Recognition of cellular retinoic acid-binding protein 1 by a minibinder

A phenylalanine near the start of a short helix was the only aromatic residue at this site on cellular retinoic acid-binding protein 1 from Parachela. The site comprised that largely hydrophobic helix and nearby loops, and its partner was a 75-residue helical minibinder. All structures and outcomes below were model-based predictions, and none was tested experimentally.

Target sequence: MADITGTYKLTSSEHFDDYLKAVGVNFILRKLATTVESATVEITKNGEEYTIKTTTAVKSAEIKFKLGEPFTEHTMDGRDVETTFTLEGNLLKQVQHDIKGGFDSFSDREFNGDELITTMRCKDAVAVRKYKKE

Starting binder: QLEFLSKEEIEDALFYAYNFVDDIDIDDEEVKYLKSKVYEVIKKVEDDDGDDEETLMELIDLLVELVRAIKRKKQ

Folding the sequences together gives this model.
């Protein structure tokens, strides 16, 4: 399994507004998130527990999880979902099931040396956000 | 594009905007000024029930300026 720990800073973002609209983010927050595109992702591991801390210009959030174990996540976009992470080589897969009957969403994170490519999907929306490791 | 926004969508957006601004605690004159302008425009949007697209665009522009100002102060 790849070592995914580190600090990653956003370098590009494509179709993020489409994804945010698909998951139900209000138009003001979508405009802020897509106009001031700044994000840092810090990933740490302690034993079998991973911590992902995401910091943007408008909000920060921290989640802790073990691979293959479902947990309740309150997403940065404001949903309550049941989330499971799996790690397949260098690909960290995240599945989010909306507890209140909304659409499922998916985030696949590919770690290639100093590059992180995150593909976020909901309905027909597909966003690609790239990061560089510090 | 602000076309086709429901009353509920506007109310939700104003709620988020108000809380975002209210949680900012930065002792900076530019940030304080922009906060006060955002509060003023939120009230205008509430008073017209979100019917004036120009006022909604003013709110968004002010919020963008506020976020940019905050980012400059954190660097």
């Amino acid at each position: 399994m790849a070592d995914i720990t580190g600090t990653y800073k956003l370098t590009s973002s494509e179709h993020f507004d489409d994804y945010l609209k698909a998951v139900g983010v209000n138009f003001i927050l979508r405009k802020l998130a897509t106009t001031v595109e700044s994000a840092t992702v810090e990933i740490t591991k302690n034993g079998e527990e991973y911590t992902i801390k995401t910091t943007t210009a408008v909000k920060s959030a921290e989640i802790k999880f073990k691979l293959g174990e479902p947990f309740t996540e309150h997403t940065m976009d404001g949903r309550d979902v049941e989330t499971t992470f799996t790690l397949e080589g260098n690909l960290l897969k995240q599945v989010q099931h909306d507890i209140k009957g909304g659409f499922d969403s998916f985030s696949d994170r590919e770690f290639n040396g100093d590059e992180l490519i995150t593909t976020m999907r909901c309905k027909d929306a597909v966003a690609v956000r790239k990061y560089k490791k510090e | 594009q602000l076309e086709f926004l429901s009353k509920e969508e506007i109310e939700d957006a104003l709620f988020y905007a108000y809380n975002f601004v209210d949680d900012i605690d930065i002792d900076d004159e530019e940030v304080k000024y922009l906060k006060s302008k955002v509060y003023e425009v939120i009230k205008k949007v509430e008073d017209d029930d979100g019917d004036d697209e120009e006022t909604l665009m003013e709110l968004i522009d002010l919020l963008v300026e506020l976020v940019r100002a905050i980012k400059r102060k954190k660097q």

In the starting model, binder Leu2 and Leu5, in the N-terminal loop, rested on target Phe27. From the binder's first helix, Ala13 met target Phe27 and Ile28, and Phe20 met Val58. From its third helix, Ile60, Leu63, Val64 and Val67 lay along the target from Phe27 to Val36, with Val67 also reaching Val58. Every mutation was made in the binder, on the running best, against which the variant was then judged.

1. The predicted effect of Tyr16→Asp + Val64→Ile on binding was favorable. In the first helix, Tyr16 had only grazed target Asn26, whereas Asp16 hydrogen-bonded to it and touched Leu29. In the third helix, the longer Ile64 kept the contact with target Thr35 and reached Leu32, which binder Phe20 now met as well. Either the polar pairing or the fuller hydrophobic contact could have been responsible. Both mutations were carried forward.

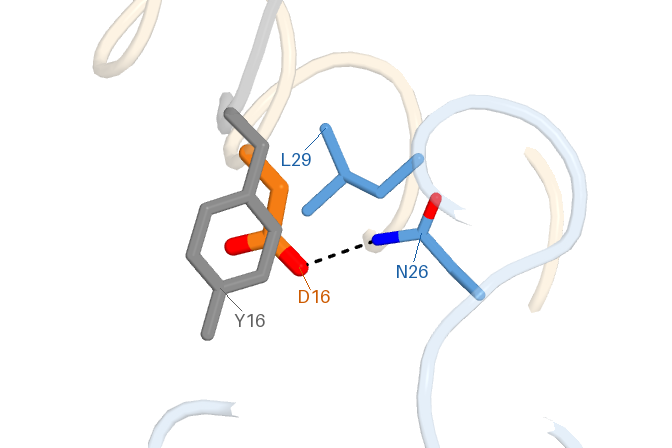
Tyr16→Asp beside target Asn26 and Leu29, with the old side chain in gray, the new one in orange and target residues in blue. Throughout, dashed lines are the polar contacts of just the one model drawn; the description keeps to bonds found in a majority of the models.

2. Ile60→Thr + Leu63→Gln + Arg68→Tyr seemed, in the model, to hurt binding severely. In the third helix, Ile60 had covered target Phe27 and Lys31, Leu63 had lain against Leu32, and Arg68 had skimmed Thr35 and Val36. The variant could not be placed reliably on the target. Making two hydrophobic positions polar was a plausible cause, although the three mutations were not separated. The running best stood.

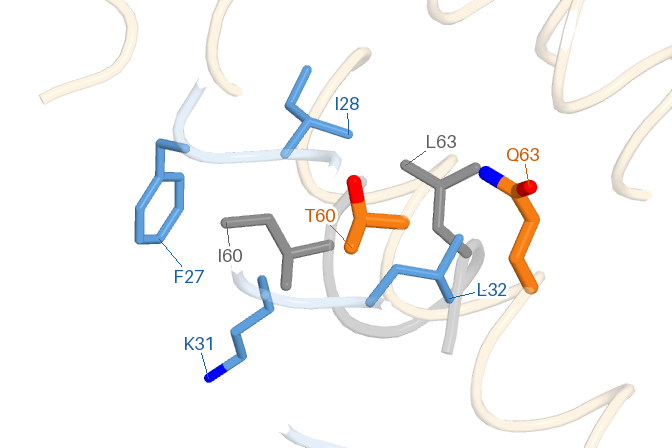
Ile60→Thr and Leu63→Gln with target Phe27, Ile28, Lys31 and Leu32.

3. Predicted affinity for the Ala13→Ile + Ile60→Asp variant went down. Ile13 touched target Asn26, Phe27 and Ile28, just as alanine had. Asp60 formed a salt bridge with target Lys31 and met Ile28, but both it and binder Leu5 lost Phe27. The ion pair and some new contacts farther along the third helix may not have repaid the cost of a charge beside a greasy surface, though Ile13 could also have contributed. Neither mutation was kept.

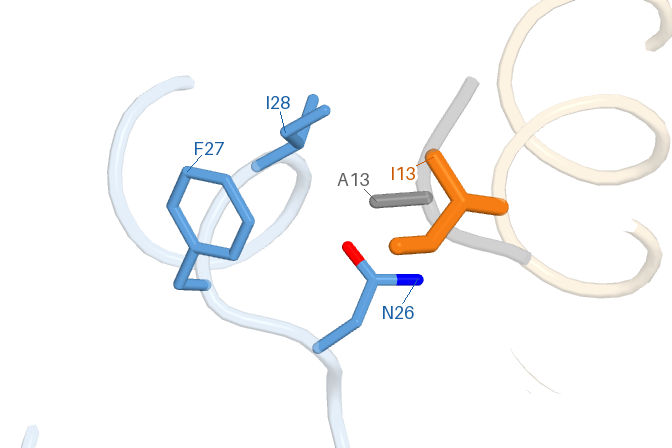
Ala13→Ile with target Asn26, Phe27 and Ile28.

4. The Ala13→Glu variant was predicted to bind the target better. Glu13 retained the contacts with target Asn26, Phe27 and Ile28 and added hydrogen bonds to the backbone of the latter two. Amide groups in the first turn of a helix lack partners within it, so the carboxylate probably acted as a cap. Nearby, binder Phe20 gained target Leu29, Ile60 shifted from Lys31 to Ile28, and Leu5 left Phe27. This became the running best.

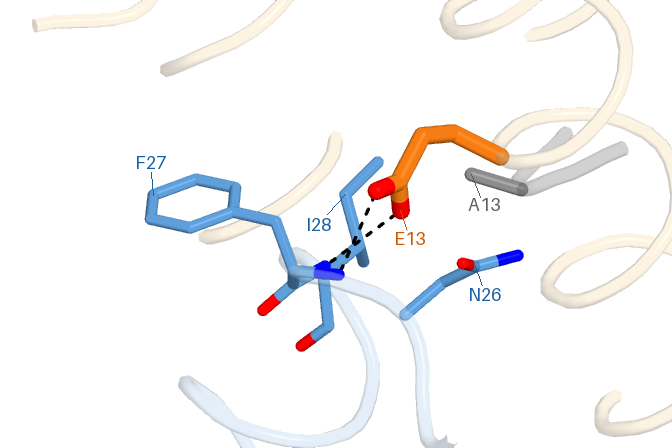
Ala13→Glu with target Asn26, Phe27 and Ile28.

5. Leu2→Phe left the modelled interaction with the target essentially alone. Both side chains leaned on target Phe27 from the binder's N-terminal loop. An aromatic ring apparently offered nothing there that leucine had not already supplied, and Leu2 was retained.

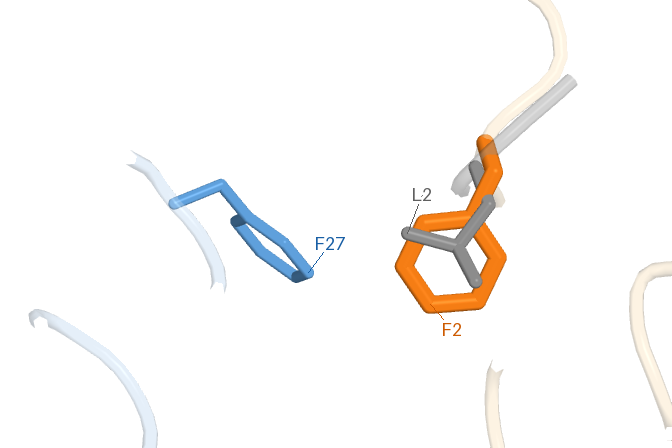
Leu2→Phe next to target Phe27.

6. The computed effect of Arg68→Lys on binding was neutral. Arginine had brushed target Thr35 and Val36 from the third helix, while lysine settled against Val36. Both are long, flexible and positively charged, which probably made them interchangeable at this edge of the interface. Arg68 stayed.

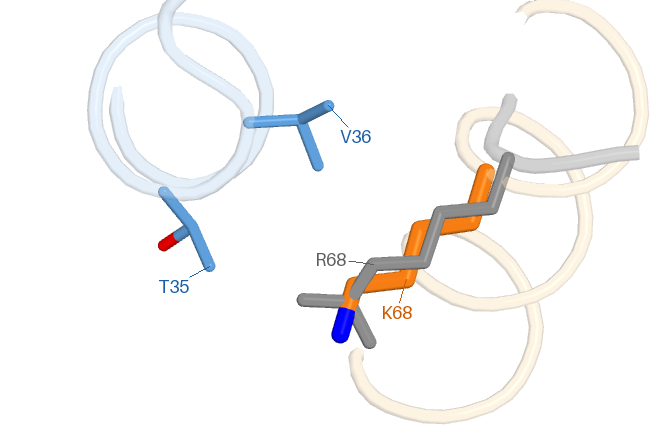
Arg68→Lys near target Thr35 and Val36.

7. Glu13→Tyr appeared to hurt predicted binding badly. Glutamate had fitted against target Asn26, Phe27 and Ile28 and bonded to the backbone there; with tyrosine, no dependable complex emerged. Lost hydrogen bonds were unlikely to be the whole explanation, since alanine had been accommodated without them. The bulky ring probably also crowded the end of the target helix. Glu13 was retained.

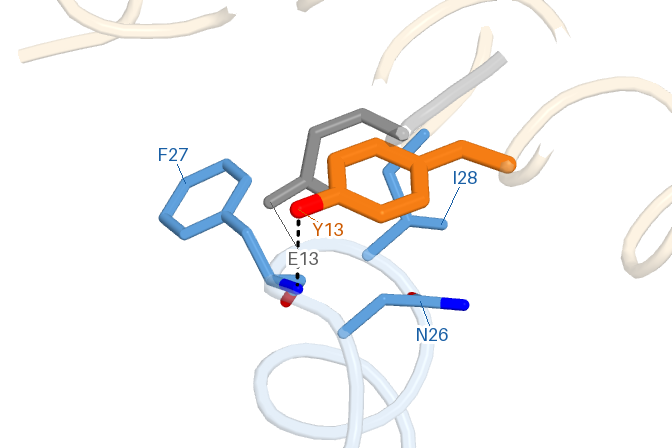
Glu13→Tyr with target Asn26, Phe27 and Ile28.

8. Predicted affinity for the Phe20→Met + Arg68→Val variant fell sharply. Phe20 had spanned target Leu29, Leu32 and Val58, linking the helix to a neighboring loop, while Arg68 had made only glancing contact with Thr35 and Val36. The variant's position on the target was too uncertain to interpret. Flexible methionine may have replaced the broad ring poorly, but a contribution from valine could not be excluded. The variant was set aside.

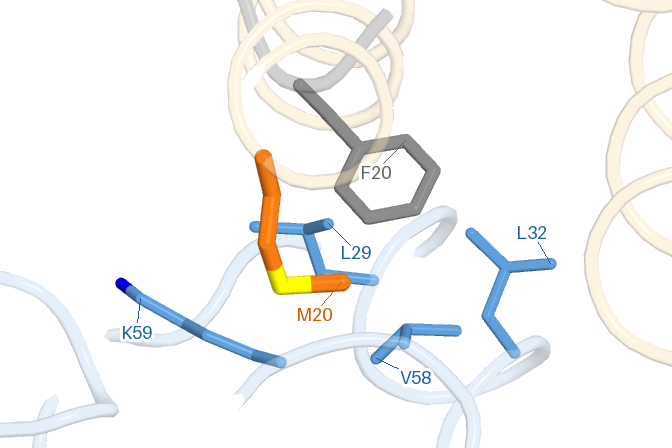
Phe20→Met with target Leu29, Leu32, Val58 and Lys59.

9. The Lys32→Asn + Leu63→Gly variant was expected to bind the target much worse. Binder position 32, in the second helix, had no persistent target contact in either form. Leu63 had pressed against the target's Leu32, which glycine scarcely reached. A gap in the hydrophobic interface, together with glycine's tendency to loosen helices, was the likelier explanation. Neither mutation was adopted.

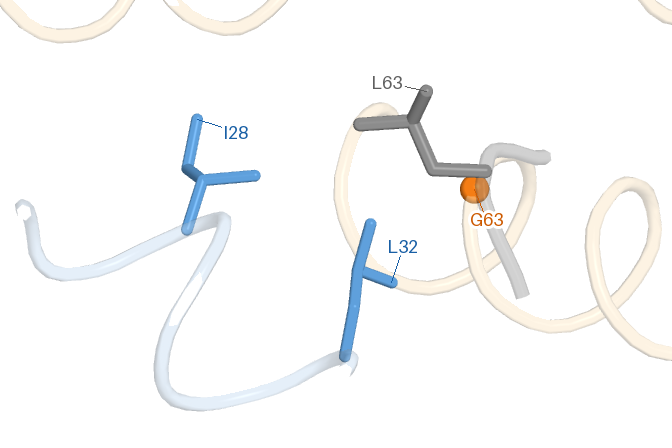
Leu63→Gly with target Ile28 and Leu32.

10. Ala17→Ser + Ile60→Leu strengthened the predicted interaction with the target. Ser17, in the first helix, came lightly against target Ile28, where alanine had made no lasting contact. Ile60 had by then been touching only Ile28, whereas Leu60 extended across Ile28, Lys31 and Leu32. Leucine branches farther from the backbone, which may have suited this surface better, although serine's share was unknown. Both were carried forward.

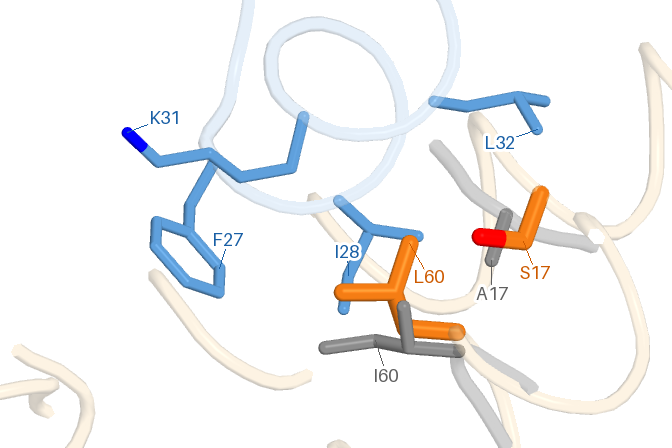
Ile60→Leu and Ala17→Ser with target Phe27, Ile28, Lys31 and Leu32.

11. The predicted effect of Leu2→Phe + Glu13→Met + Leu60→Val was strongly detrimental. Phe2 still rested on target Phe27. Met13 touched Asn26 and Ile28 but lost Phe27 and the backbone hydrogen bonds. The shorter Val60 kept Ile28 and Lys31 without reaching Leu32, and binder Phe20 lost target Leu29. Because Leu2→Phe alone had been neutral, the damage probably arose at position 13, position 60 or both. The running best was unchanged.

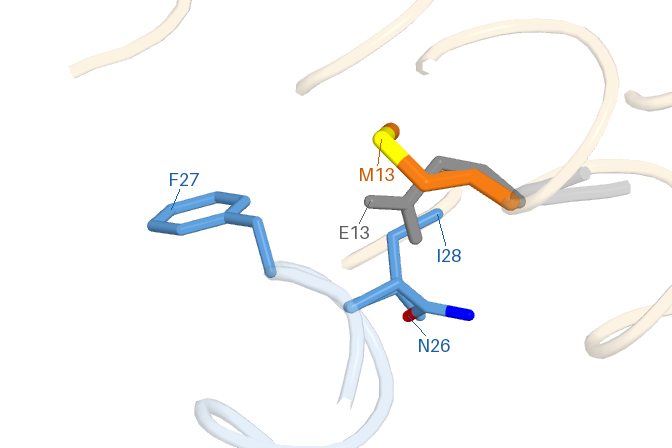
Glu13→Met with target Asn26, Phe27 and Ile28.

12. In the model, Leu63→Pro seemed to impair binding greatly. The leucine had lain against target Leu32, and without it the binder found no credible placement. Proline cannot donate a backbone hydrogen bond and probably distorted the third helix while also removing that contact. Like the glutamine and glycine variants, this one pointed to a need for a helix-compatible hydrophobic residue. Leu63 was kept.

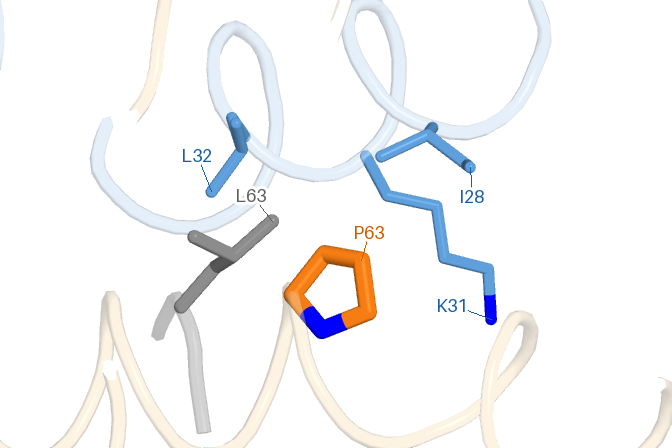
Leu63→Pro with target Ile28, Lys31 and Leu32.

13. Predicted affinity for the Gln1→Arg + Asp12→Asn variant stayed about the same. The binder's N-terminal residue grazed target Phe27 before and after, and position 12, in the first helix, likewise remained in marginal contact with Asn26. Such peripheral positions were apparently tolerant of these changes in charge. The mutations were not taken forward.

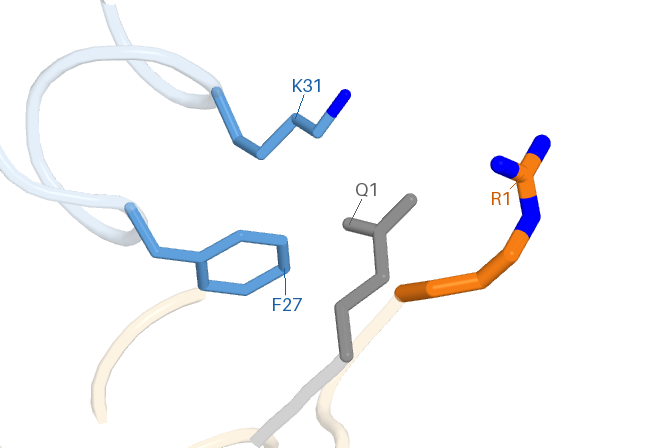
Gln1→Arg near target Phe27 and Lys31.

14. The Glu13→Pro + Phe20→Met + Arg68→Gly variant was computed to bind far worse. It gave up the glutamate bonded to the backbone of target Phe27 and Ile28, the ring spanning Leu29, Leu32 and Val58, and the arginine near Thr35 and Val36. No trustworthy arrangement of the complex remained. Proline and glycine could also have weakened the first and third helices, so no single cause could be assigned. The variant was discarded.

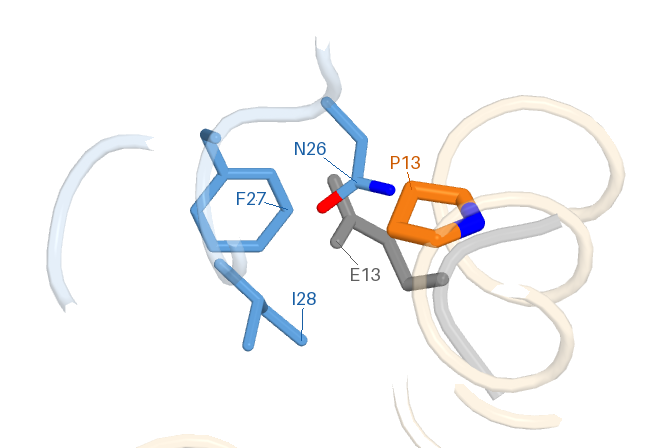
Glu13→Pro with target Asn26, Phe27 and Ile28.

15. Ile10→Val + Asp48→Gly + Lys73→Leu strengthened the modelled interaction. These positions lay in the binder's first helix, a loop and the third helix, respectively, and none touched the target consistently before or after. The contacts therefore did not explain the gain; an effect on the binder's own fold was one possibility. All three joined the running best.

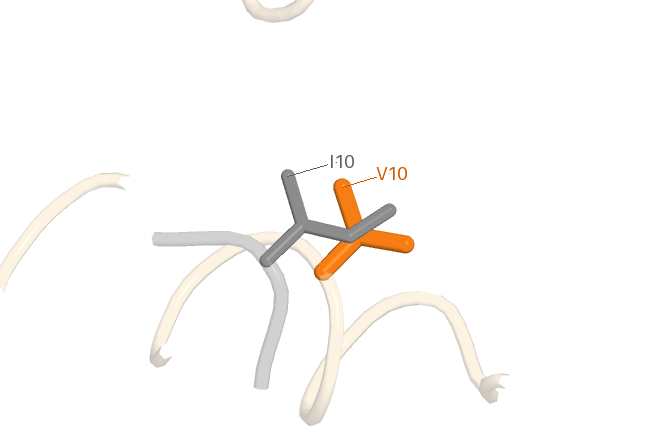
Ile10→Val, with no target residue close enough to be drawn.

16. The computed effect of Glu29→Pro + Asp49→Glu + Ala69→Tyr on binding was favorable. Binder position 29 lay at the beginning of the second helix, 49 in a loop and 69 in the third helix. Again, neither old nor new side chains made sustained target contact. Proline is often well tolerated at the start of a helix, but the reason for the improvement remained unclear. All three were carried forward.

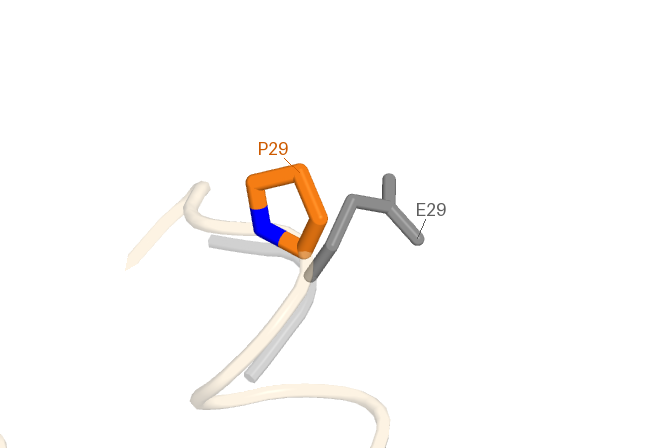
Glu29→Pro, with no target residue near enough to be shown.

17. Glu13→Ile + Val67→Phe appeared to hurt predicted binding severely. Ile13 met target Asn26 and Ile28 but lost Phe27 and the backbone hydrogen bonds. Val67 had nestled among target Leu32, Val36 and Val58, and phenylalanine gave up Val36. Binder Leu56 and Leu59 also left target Ile28, and Ile70 left Val58. The larger ring may have levered the third helix away, though its effect could not be separated from the loss of glutamate. Neither mutation was kept.

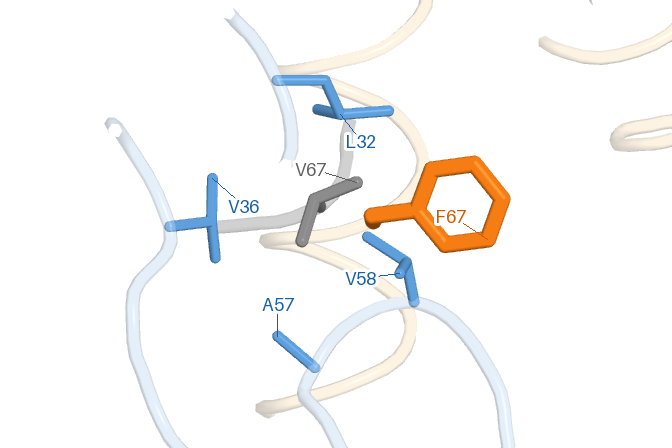
Val67→Phe with target Leu32, Val36, Ala57 and Val58.

The best design overall was variant 16, which accumulated the mutations of variants 1, 4, 10, 15 and 16. Its interface was modelled with confidence, and it was predicted to bind far better than the starting design.

Final binder: QLEFLSKEEVEDELFDSYNFVDDIDIDDPEVKYLKSKVYEVIKKVEDGEGDDEETLMELLDLLIELVRYIKRLKQ

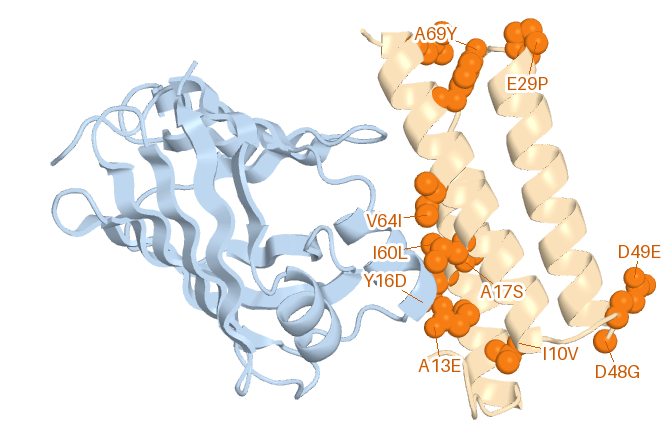
The whole final complex, with the target in pale blue, the binder in pale orange and side chains that differ from the start as orange spheres.

The predictions favored a hydrophobic face with precisely placed polar groups at one end. There, binder Glu13 bonded to the backbone of target Phe27 and Ile28, the only gain traced to a single mutation, and Asp16 paired with target Asn26. Along the face, binder Leu56, Leu59 and Leu60 covered target Ile28, while Phe20, Leu60, Leu63, Ile64 and Val67 surrounded target Leu32. Phe20, Val67 and Ile70 also engaged target Val58, and binder Lys74 bonded to the backbone of Ala57.

The favored side chains were thus glutamate at binder position 13, aspartate at 16, a broad ring at 20, leucine at 60 and 63, isoleucine at 64 and a compact valine at 67, although several were tested only in combination. Positions 1, 2 and 12 tolerated the changes tried, and 68 accepted lysine. The predictions argued against bulky uncharged residues or proline at 13, polar or smaller residues at 60, and glutamine, glycine or proline at 63. With less certainty, they also disfavored methionine at 20 and phenylalanine at 67.